The target is a bacterial MobA-like NTP transferase domain-containing protein.

Target sequence: MQRITGILLAAGSGTRFGGNKLLASLDNGVAVGVKSVRQLRSVLEEVVVVIRPADADLQRLLAGESVILVPCPRAHEGMGASLACGIAAAHAADAWLIALADMPYISTPTLQQLAGALQAGRELVAPVYSGQRGHPVGFSSDYRTELLALPKTGGARSVLTRYENRITLVATNDPGILHDIDEQSDLPSPATS

Starting nanobody, numbered sequentially along the chain: QVQLAESGGGLVQAGGSLRLSCAASGRGANFNWMGWFRQAPGKERDFVAGIFIRYNITYYADSVKGRFTITRDNYKNTLYLQMDSLKPEDTAVYYCKGHYFVRGEGTSRDVWGQGTLVTVSS

The predicted pose of the binder on its target:
């Protein structure tokens, strides 16, 4: 049985948002970062969350969410460094499902399909909605060396591009695989009731 | 089903110590994470301490670091919270929480105990 570890990348700056977007509340009062954690945790046995080392508010927000918090000293170097921190922390995993913390709208069926493909032994998995490849993306541990050696920018996308012919594409009706929170207008409007 | 039962609460003077226990029972009580939360009167339930069991990684709220210690007895399947240097502001109902994954369903479960009261007098 394969051990699949979720790697949630949460060390981004959020500069256009005017603050830490992961702390902002969604329409049910749950913070963006908490929602993203709970999505991934609901379908995976283990989740590692990569954070900035000085992000005390995010650490406090997530400390009780049944996840492994990994402060990444190199997070300022870019997404590739953050991902390498997460892979190193999850070194015992047979596969990883790599997610972005600012994408809180991915559906449970989508996540279950991606995890299921990794459980079935697929080496690279990515979801597709309306012809567009999205997130999260999955890698078997065969790609450990490449993921640990990623350039500071580019993240997992560069590995997917290099090995495009090996990707198992998972068709989905889930637009959430393309939907990130980048600025205040991306949050749902306050509820009226 | 899977159940958690807290014990060890009580009345203690400031500066004193208590040890809380959380016994896990039921088929499938194979948690990957366990933790303690507390709820003071009129307050939200707050995180106190947690442990990710496979890697033995512990987390503590800032307010309890250096005073509280979370441990687990793998043989007894019991979670402990050693509370030292207790202060009146530690007065609360303390809850144990466990998290486990149901591989047949592809989903996770959270389980809460019913709580144990800790009162710290000045």
């Amino acid at each position: 049985m394969q051990r699949i570890t979720g790697i949630l990348l949460a060390a981004g700056s959020g500069t256009r948002f005017g603050g830490n977007k992961l702390l902002a509340s969604l329409d049910n009062g749950v913070a963006v970062g908490v929602k993203s954690v709970r999505q991934l945790r609901s379908v995976l046995e283990e989740v590692v969350v990569v954070i900035r080392p000085a992000d005390a508010d995010l650490q406090r927000l997530l400390a009780g969410e049944s996840v492994i918090l990994v402060p990444c000293p190199r997070a300022h170097e870019g997404m590739g460094a953050s991902l390498a921190c997460g892979i190193a922390a999850a070194h015992a995993a047979d596969a990883w499902l790599i997610a972005l913390a600012d994408m809180p709208y991915i559906s449970t069926p989508t996540l279950q399909q991606l995890a299921g493909a990794l459980q079935a032994g697929r080496e690279l998995v990515a979801p597709v909605y309306s012809g567009q490849r999205g997130h999260p993306v999955g890698f078997s541990s065969d790609y450990r060396t490449e993921l640990l050696a990623l350039p500071k920018t580019g993240g997992a996308r560069s590995v997917l591009t290099r090995y495009e012919n090996r990707i198992t594409l998972v068709a989905t009706n889930d637009p959430g695989i393309l939907h990130d929170i980048d600025e205040q207008s991306d949050l749902p409007s306050p509820a009226t009731s | 089903q899977v159940q958690l039962a807290e014990s060890g609460g009580g009345l203690v003077q400031a500066g004193g110590s208590l040890r809380l226990s959380c016994a896990a029972s039921g088929r499938g009580a194979n948690f990957n994470w366990m933790g303690w939360f507390r709820q003071a009167p009129g307050k939200e339930r707050d995180f106190v301490a947690g442990i990710f069991i496979r890697y033995n990684i512990t987390y503590y709220a800032d307010s309890v670091k250096g005073r509280f210690t979370i441990t687990r007895d793998n043989y007894k399947n019991t979670l402990y919270l050693q509370m030292d240097s207790l202060k009146p502001e530690d007065t609360a109902v303390y809850y144990c929480k466990g998290h486990y994954f149901v591989r047949g369903e592809g989903t996770s479960r959270d389980v809460w105990g019913q709580g144990t009261l800790v009162t710290v007098s000045s």

All structures and binding effects here are computed rather than measured, and may be mistaken.

## Mutant 1

How does predicted binding shift, if at all, when the starting nanobody receives Phe52His?

Result: It shifts upward, and this mutant becomes the incumbent, the best design so far and the base for further mutations. In CDR2, Phe52 lies against the target's Glu46 and Ile68, while histidine keeps only the Ile68 contact. A smaller, polar ring may suit the neighbouring carboxylate, but no new contact explains the gain.

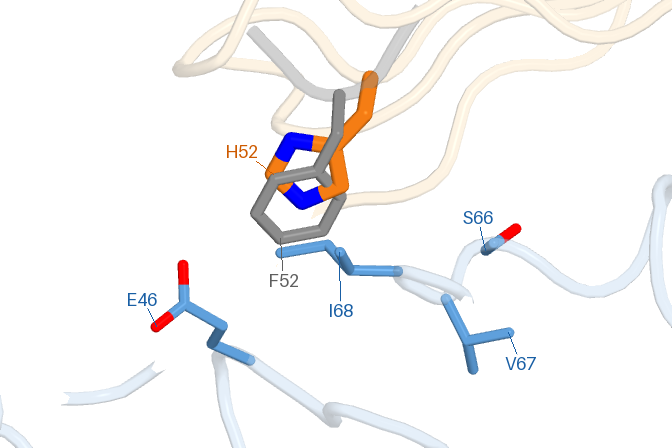
Phe52His, with the old side chain gray, the new one orange and target residues Glu46, Ser66, Val67 and Ile68 blue. Only one of the repeated predictions is pictured each time, with dashes for its possible hydrogen bonds; some don't hold up in repeat predictions, and the text doesn't count them.

## Mutant 2

Claim: Trp33Leu/Tyr59His/Gly106Leu/Asp110Pro binds better than the incumbent. Agree or disagree?

Result: Disagree; it is predicted to bind far worse, and no reliable complex emerges. The mutations put at risk Trp33's packing against target Gly64 and Ser66, Tyr59's hydrogen bond to target Leu69, and Asp110's salt bridge to target Arg41. Their effects cannot be separated here.

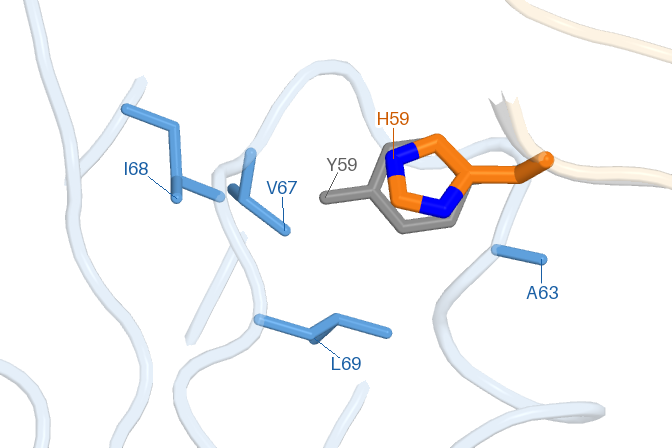
Tyr59His, overlaid on the earlier pose, near target Ala63, Val67, Ile68 and Leu69.

## Mutant 3

Is Asp110Gly neutral as far as binding goes?

Result: No, it is predicted to be detrimental. Asp110 in CDR3 forms a salt bridge with Arg41 on a target helix, whereas glycine makes no lasting contact. Losing the charge pair is the likely cost, perhaps along with a looser loop.

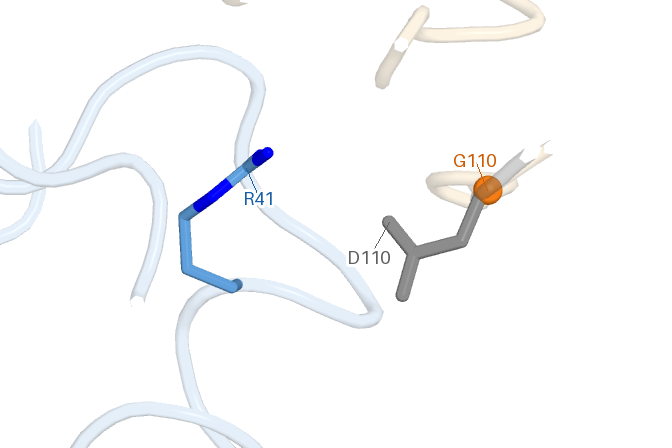
Asp110Gly beside target Arg41.

## Mutant 4

Which way, if any, does binding move with His99Glu/Arg103Pro/Thr107Met/Ser108Gly?

Result: Predicted binding falls sharply. In the incumbent's CDR3, His99 rests against target Arg41 and Ser66, Arg103 pairs with target Glu45, and Ser108 hydrogen-bonds to the target backbone at Arg41 and Ser42. The mutant cannot be placed with confidence, so which of these contacts fail is unknown.

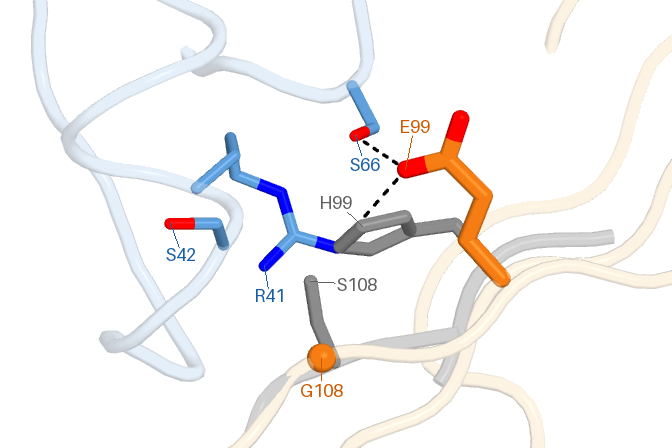
His99Glu and Ser108Gly with target Arg41, Ser42 and Ser66.

## Mutant 5

Claim: His52Asn/Phe101Val/Thr107Arg/Ser108Ala improves on the incumbent. Agree or disagree?

Result: Disagree; modelled binding is far worse. Asn52 still meets target Ile68, but Val101 retains only Glu45 from the target's Val43–Glu45 stretch that phenylalanine covers. Ala108 lacks a hydroxyl and loses the bond to target Arg41. The binder's Asn32 and Arg103 also lose their polar links to target Glu45, so several losses probably add up.

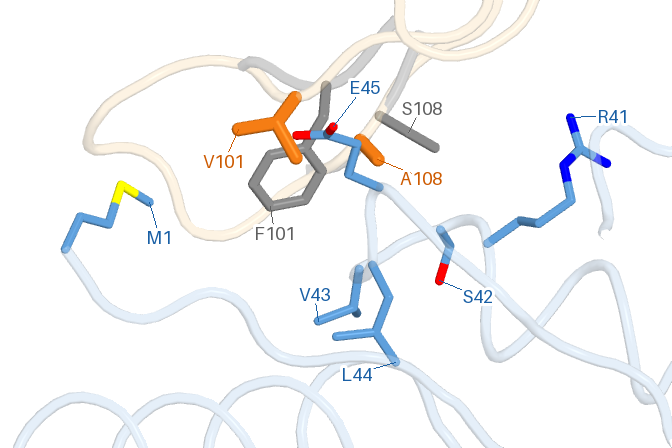
Ser108Ala and Phe101Val with target Met1 and Arg41 through Glu45.

## Mutant 6

Does Trp33Leu/His52Lys/Tyr59Phe/Ser108Gly leave binding unchanged?

Result: No, it is predicted to be highly detrimental. Binder positions 33, 52 and 59 all face the target segment from Gly64 to Leu69, and phenylalanine lacks Tyr59's hydrogen-bonding hydroxyl. That side of the interface may be disrupted, though there is no dependable structure to confirm it.

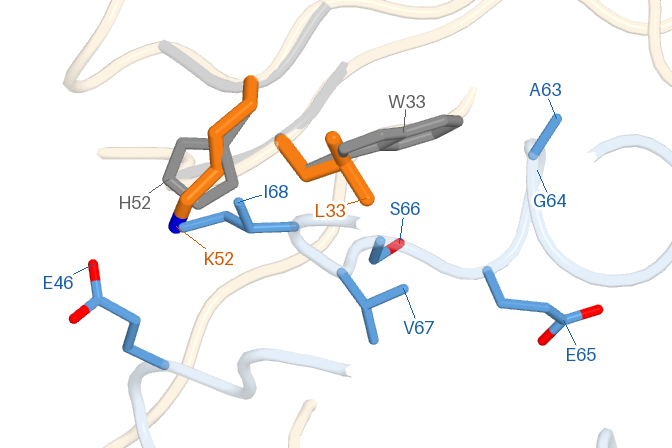
Trp33Leu and His52Lys, overlaid on the earlier pose, with target Glu46 and Ala63 through Ile68.

## Mutant 7

Can you tell how binding shifts, if at all, with Tyr55Lys?

Result: It shifts downward in the prediction. Tyr55 in CDR2 hydrogen-bonds to target Glu46 and lies against both that residue and target Ile68. Lysine keeps only the Ile68 contact and forms no salt bridge, suggesting that an opposite charge nearby does not by itself replace a well-placed ring and hydroxyl.

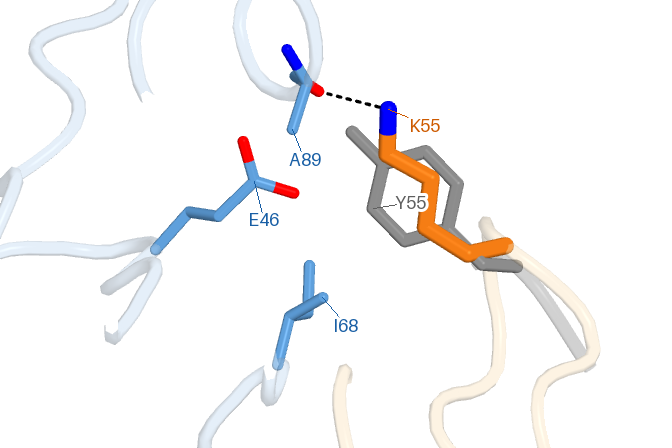
Tyr55Lys with target Glu46, Ile68 and Ala89.

## Mutant 8

Claim: Ser108His makes a better binder than the incumbent. Agree or disagree?

Result: Disagree; computed binding is far worse, with no trustworthy bound arrangement. Ser108 sits close enough to the target helix to bond backbone to backbone with Ser42, and it also bonds to the backbone of target Arg41. A histidine ring is probably too bulky for so close an approach.

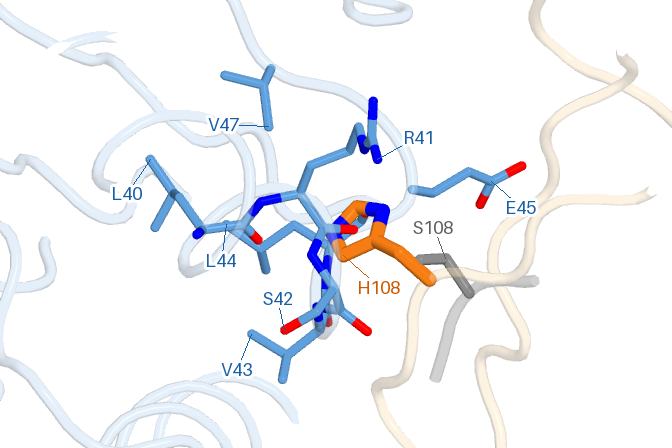
Ser108His, overlaid on the earlier pose, with target Leu40 through Glu45.

## Mutant 9

Is Phe101Tyr a neutral mutation for binding?

Result: Yes, it is predicted to be about neutral, and the incumbent stays. Tyrosine preserves this CDR3 ring's packing against target Val43, Leu44 and Glu45 and adds a hydrogen bond to the Val43 backbone. The bond may only repay the cost of taking the hydroxyl out of water.

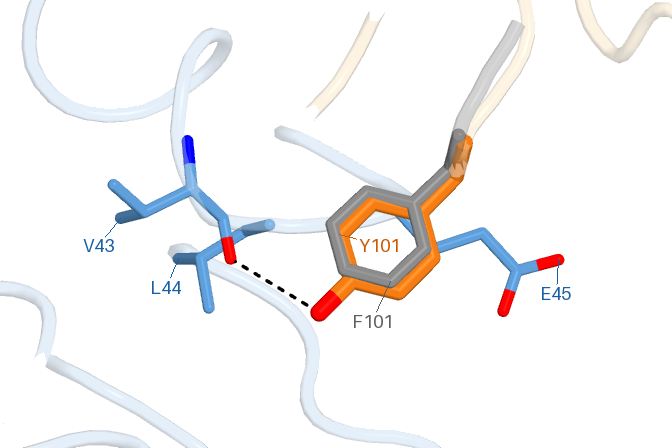
Phe101Tyr with target Val43, Leu44 and Glu45.

## Mutant 10

How does binding respond, if at all, to Tyr55Ala/His99Asp/Phe101His/Asp110Tyr?

Result: It is predicted to drop steeply. The mutations remove the ring against target Glu46 and Ile68, alter two CDR3 packing residues and eliminate Asp110's salt bridge to target Arg41. No convincing complex is available to inspect, but mutants 3 and 7 make positions 110 and 55 plausible contributors.

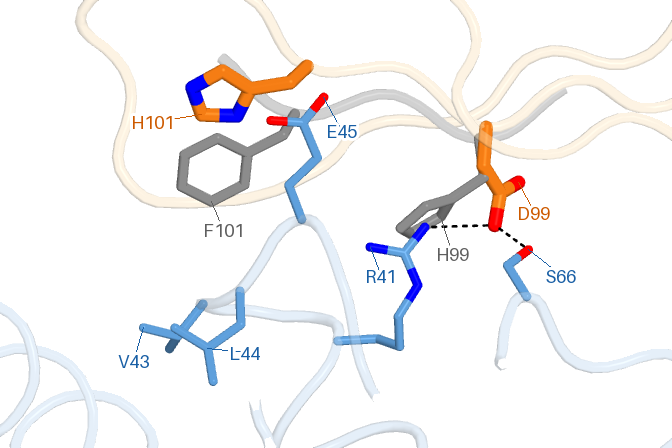
His99Asp and Phe101His with target Arg41, Val43, Leu44, Glu45 and Ser66.

## Mutant 11

Claim: Thr107Val outperforms the incumbent. Agree or disagree?

Result: Disagree; predicted binding is about equal, so the mutation is not kept. Threonine and valine have similar shapes, and at this CDR3 position both merely graze target Ser42 and Gln112. The hydroxyl appears to contribute little.

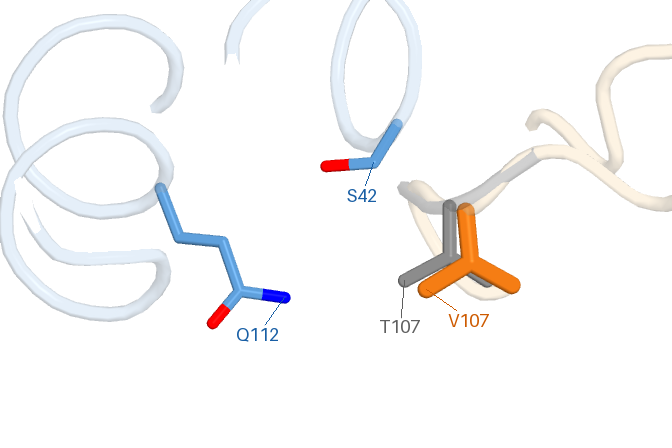
Thr107Val with target Ser42 and Gln112.

## Mutant 12

As far as binding goes, is Trp33His neutral?

Result: No, it is predicted to be beneficial, and it joins Phe52His in the incumbent. Trp33 in CDR1 lies over target Gly64 and Ser66. Histidine instead contacts target Ser66 and Val67 and hydrogen-bonds to the Ser66 backbone. Target Glu46 also changes partners, gaining a hydrogen bond from binder His52 while losing its salt bridge to Arg54 and hydrogen bond to Tyr55. The smaller ring may allow a better polar fit that outweighs those losses.

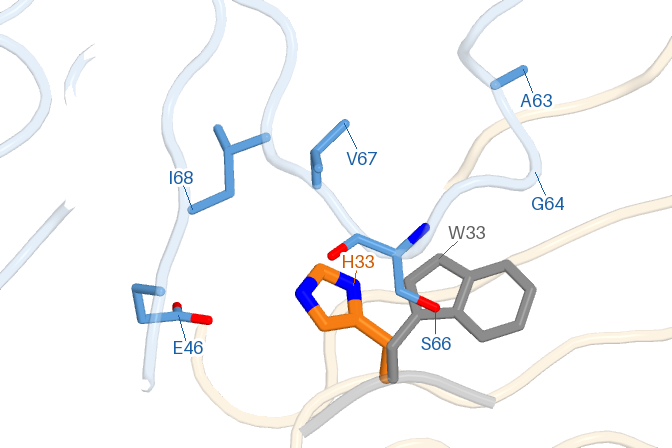
Trp33His with target Glu46, Gly64, Ser66 and Val67.

## Mutant 13

What shift in binding, if any, follows Arg103Pro?

Result: The predicted shift is downward. Arg103 in CDR3 leans on target Met1 and forms a salt bridge with target Glu45, while proline only brushes Met1. The loss of charge and reach probably accounts for the decline.

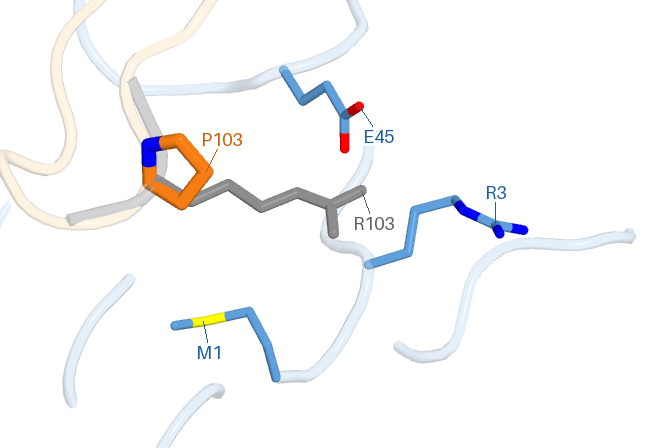
Arg103Pro with target Met1, Arg3 and Glu45.

## Mutant 14

Claim: Arg54Lys/Lys97Arg/Arg103Trp/Gly106Ser is a better binder than the incumbent. Agree or disagree?

Result: Disagree; it is expected to bind far worse. Trp103 touches target Met1 and Glu45 but cannot form the salt bridge, while Lys54 and Arg97 leave positive charges near target Arg3 and Arg41, respectively. Arg97 gains hydrogen bonds to target Gly64 and Ser66, and binder Asn32 switches from the backbone of target Glu45 to its side chain. These mixed changes do not fully explain so large a drop.

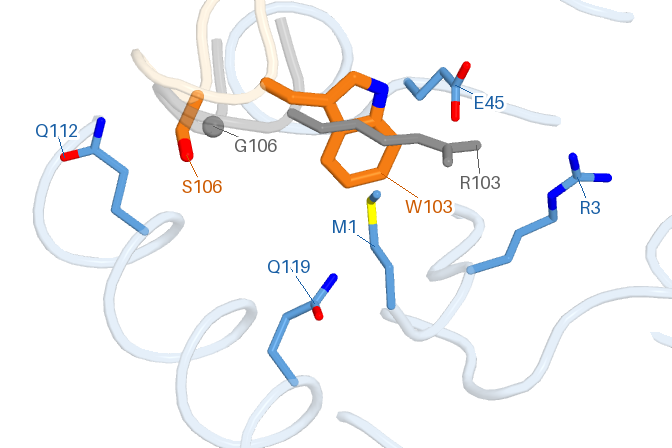
Arg103Trp and Gly106Ser with target Met1, Arg3, Glu45 and Gln112.

## Mutant 15

Is binding indifferent to Tyr59Phe?

Result: No, the mutation is predicted to be strongly detrimental. Tyr59 in CDR2 rests against target Leu69 and hydrogen-bonds to its backbone. Phenylalanine loses both interactions and only skims target Ala63 and Val67. The hydroxyl seems to anchor the ring to the target strand, in contrast to the dispensable one at binder position 101.

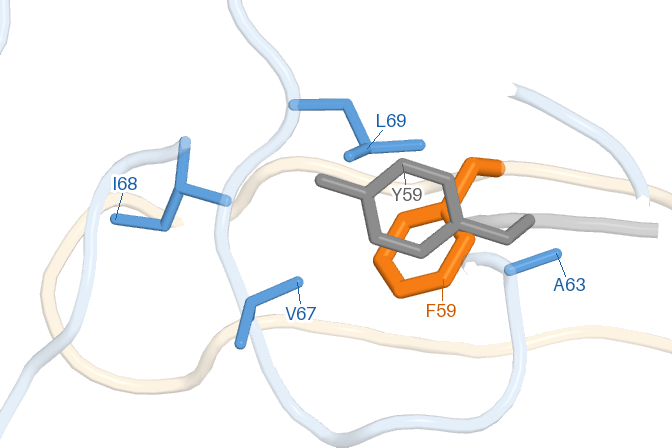
Tyr59Phe with target Ala63, Val67, Ile68 and Leu69.

## Mutant 16

Does Ser108Lys move binding up, down or not at all?

Result: Predicted binding moves far down, and the nanobody has no reliable placement. Ser108 nestles against target Ser42 and bonds to the backbone there and at Arg41. As with histidine, crowding is a likely cause, and lysine also brings positive charge toward target Arg41.

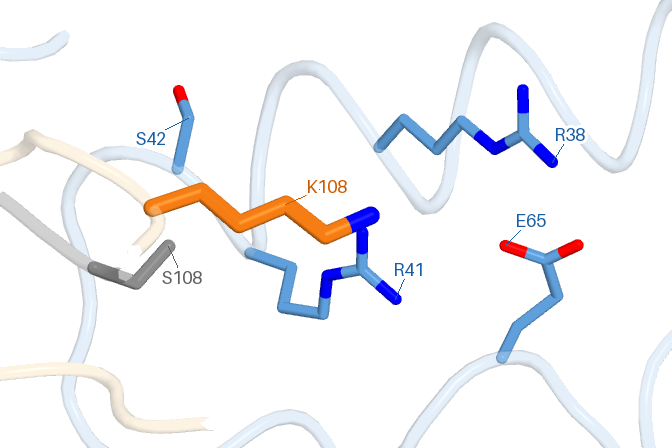
Ser108Lys, overlaid on the earlier pose, with target Arg38, Arg41, Ser42 and Glu65.

## Mutant 17

Claim: His99Val/Phe101Met/Thr107Arg/Ser108Thr beats the incumbent. Agree or disagree?

Result: Disagree; modelled binding is far worse. The nanobody changes position, with residue 108 leaving target Arg41 and Ser42 for Ile68. Val99 and Met101 make only glancing contacts, and binder Arg103 loses target Met1 and Glu45. Removing two rings while adding a branched side chain at 108 may unseat CDR3, though no one mutation can be blamed.

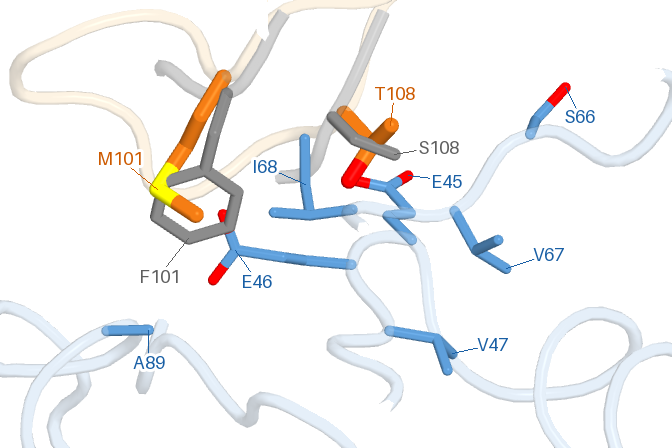
Ser108Thr and Phe101Met, with the old binder overlaid on the new pose, near target Glu45, Glu46, Val67 and Ile68.

## Mutant 18

Is His99Phe/Arg103Pro/Gly104Glu/Ser108Gly neutral for binding?

Result: No, it is predicted to be beneficial, and all four mutations enter the incumbent. Phe99 keeps histidine's packing against target Arg41 and Ser66. Gly108 retains the backbone bond to target Ser42 but loses serine's other contacts. Pro103 gives up the salt bridge to target Glu45, which gains a hydrogen bond from binder Asn32, and Glu104 makes no persistent contact.

Arg103Pro is unfavorable alone, and it also accompanies Ser108Gly in the poorly faring mutant 4, so context evidently matters. Better packing by Phe99 or a more suitable loop shape could explain the gain, but the contacts do not settle it and the credit belongs to the combination.

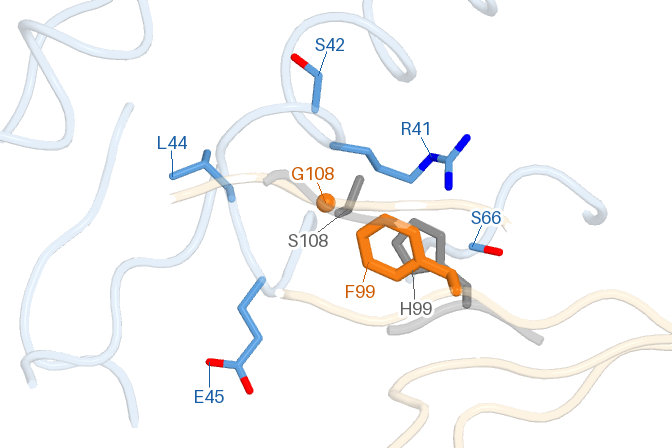
His99Phe and Ser108Gly with target Arg41, Ser42, Leu44, Glu45 and Ser66.

## What the predictions favor

The best design overall carries Trp33His/Phe52His/His99Phe/Arg103Pro/Gly104Glu/Ser108Gly. It is predicted to bind far better than the starting nanobody, with a confidently modelled interface.

Final sequence: QVQLAESGGGLVQAGGSLRLSCAASGRGANFNHMGWFRQAPGKERDFVAGIHIRYNITYYADSVKGRFTITRDNYKNTLYLQMDSLKPEDTAVYYCKGFYFVPEEGTGRDVWGQGTLVTVSS

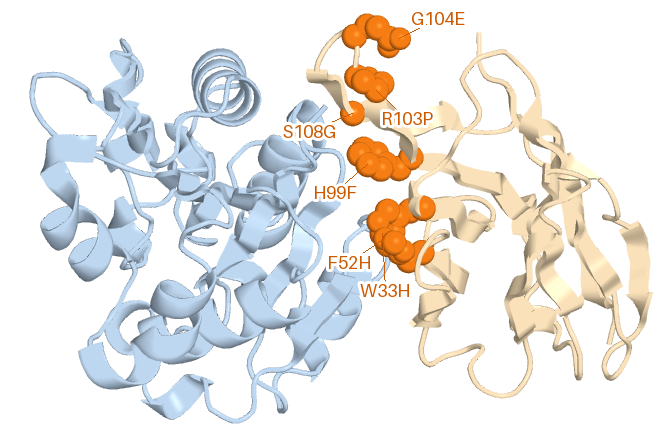
The final complex, with the target pale blue, the binder pale orange and side chains that differ from the start as orange spheres.

Around the target's Glu46 and Ser66–Leu69, the predictions favor rings that can also hydrogen-bond: histidine at binder positions 33 and 52, and tyrosine at 59. Tyr55, which covers target Ile68, is preferred to lysine. In the framework, Phe37 and Phe47 meet target Gly64 and Asp62 pairs with target Arg60, though their importance is untested.

Along the target's Arg41–Glu45, they favor aromatic rings at binder positions 99 and 101, with phenylalanine or tyrosine serving at 101, and aspartate at 110 to pair with target Arg41. Binder position 108 does best small, as serine or, in the final loop, glycine, keeping its backbone bonded to target Ser42. Binder position 107 accepts threonine or valine.

The predictions argue against bulk at binder position 108, removing the Tyr59 hydroxyl and dropping the Asp110 charge. Replacing Arg103 is favored only together with the other CDR3 mutations of the final design.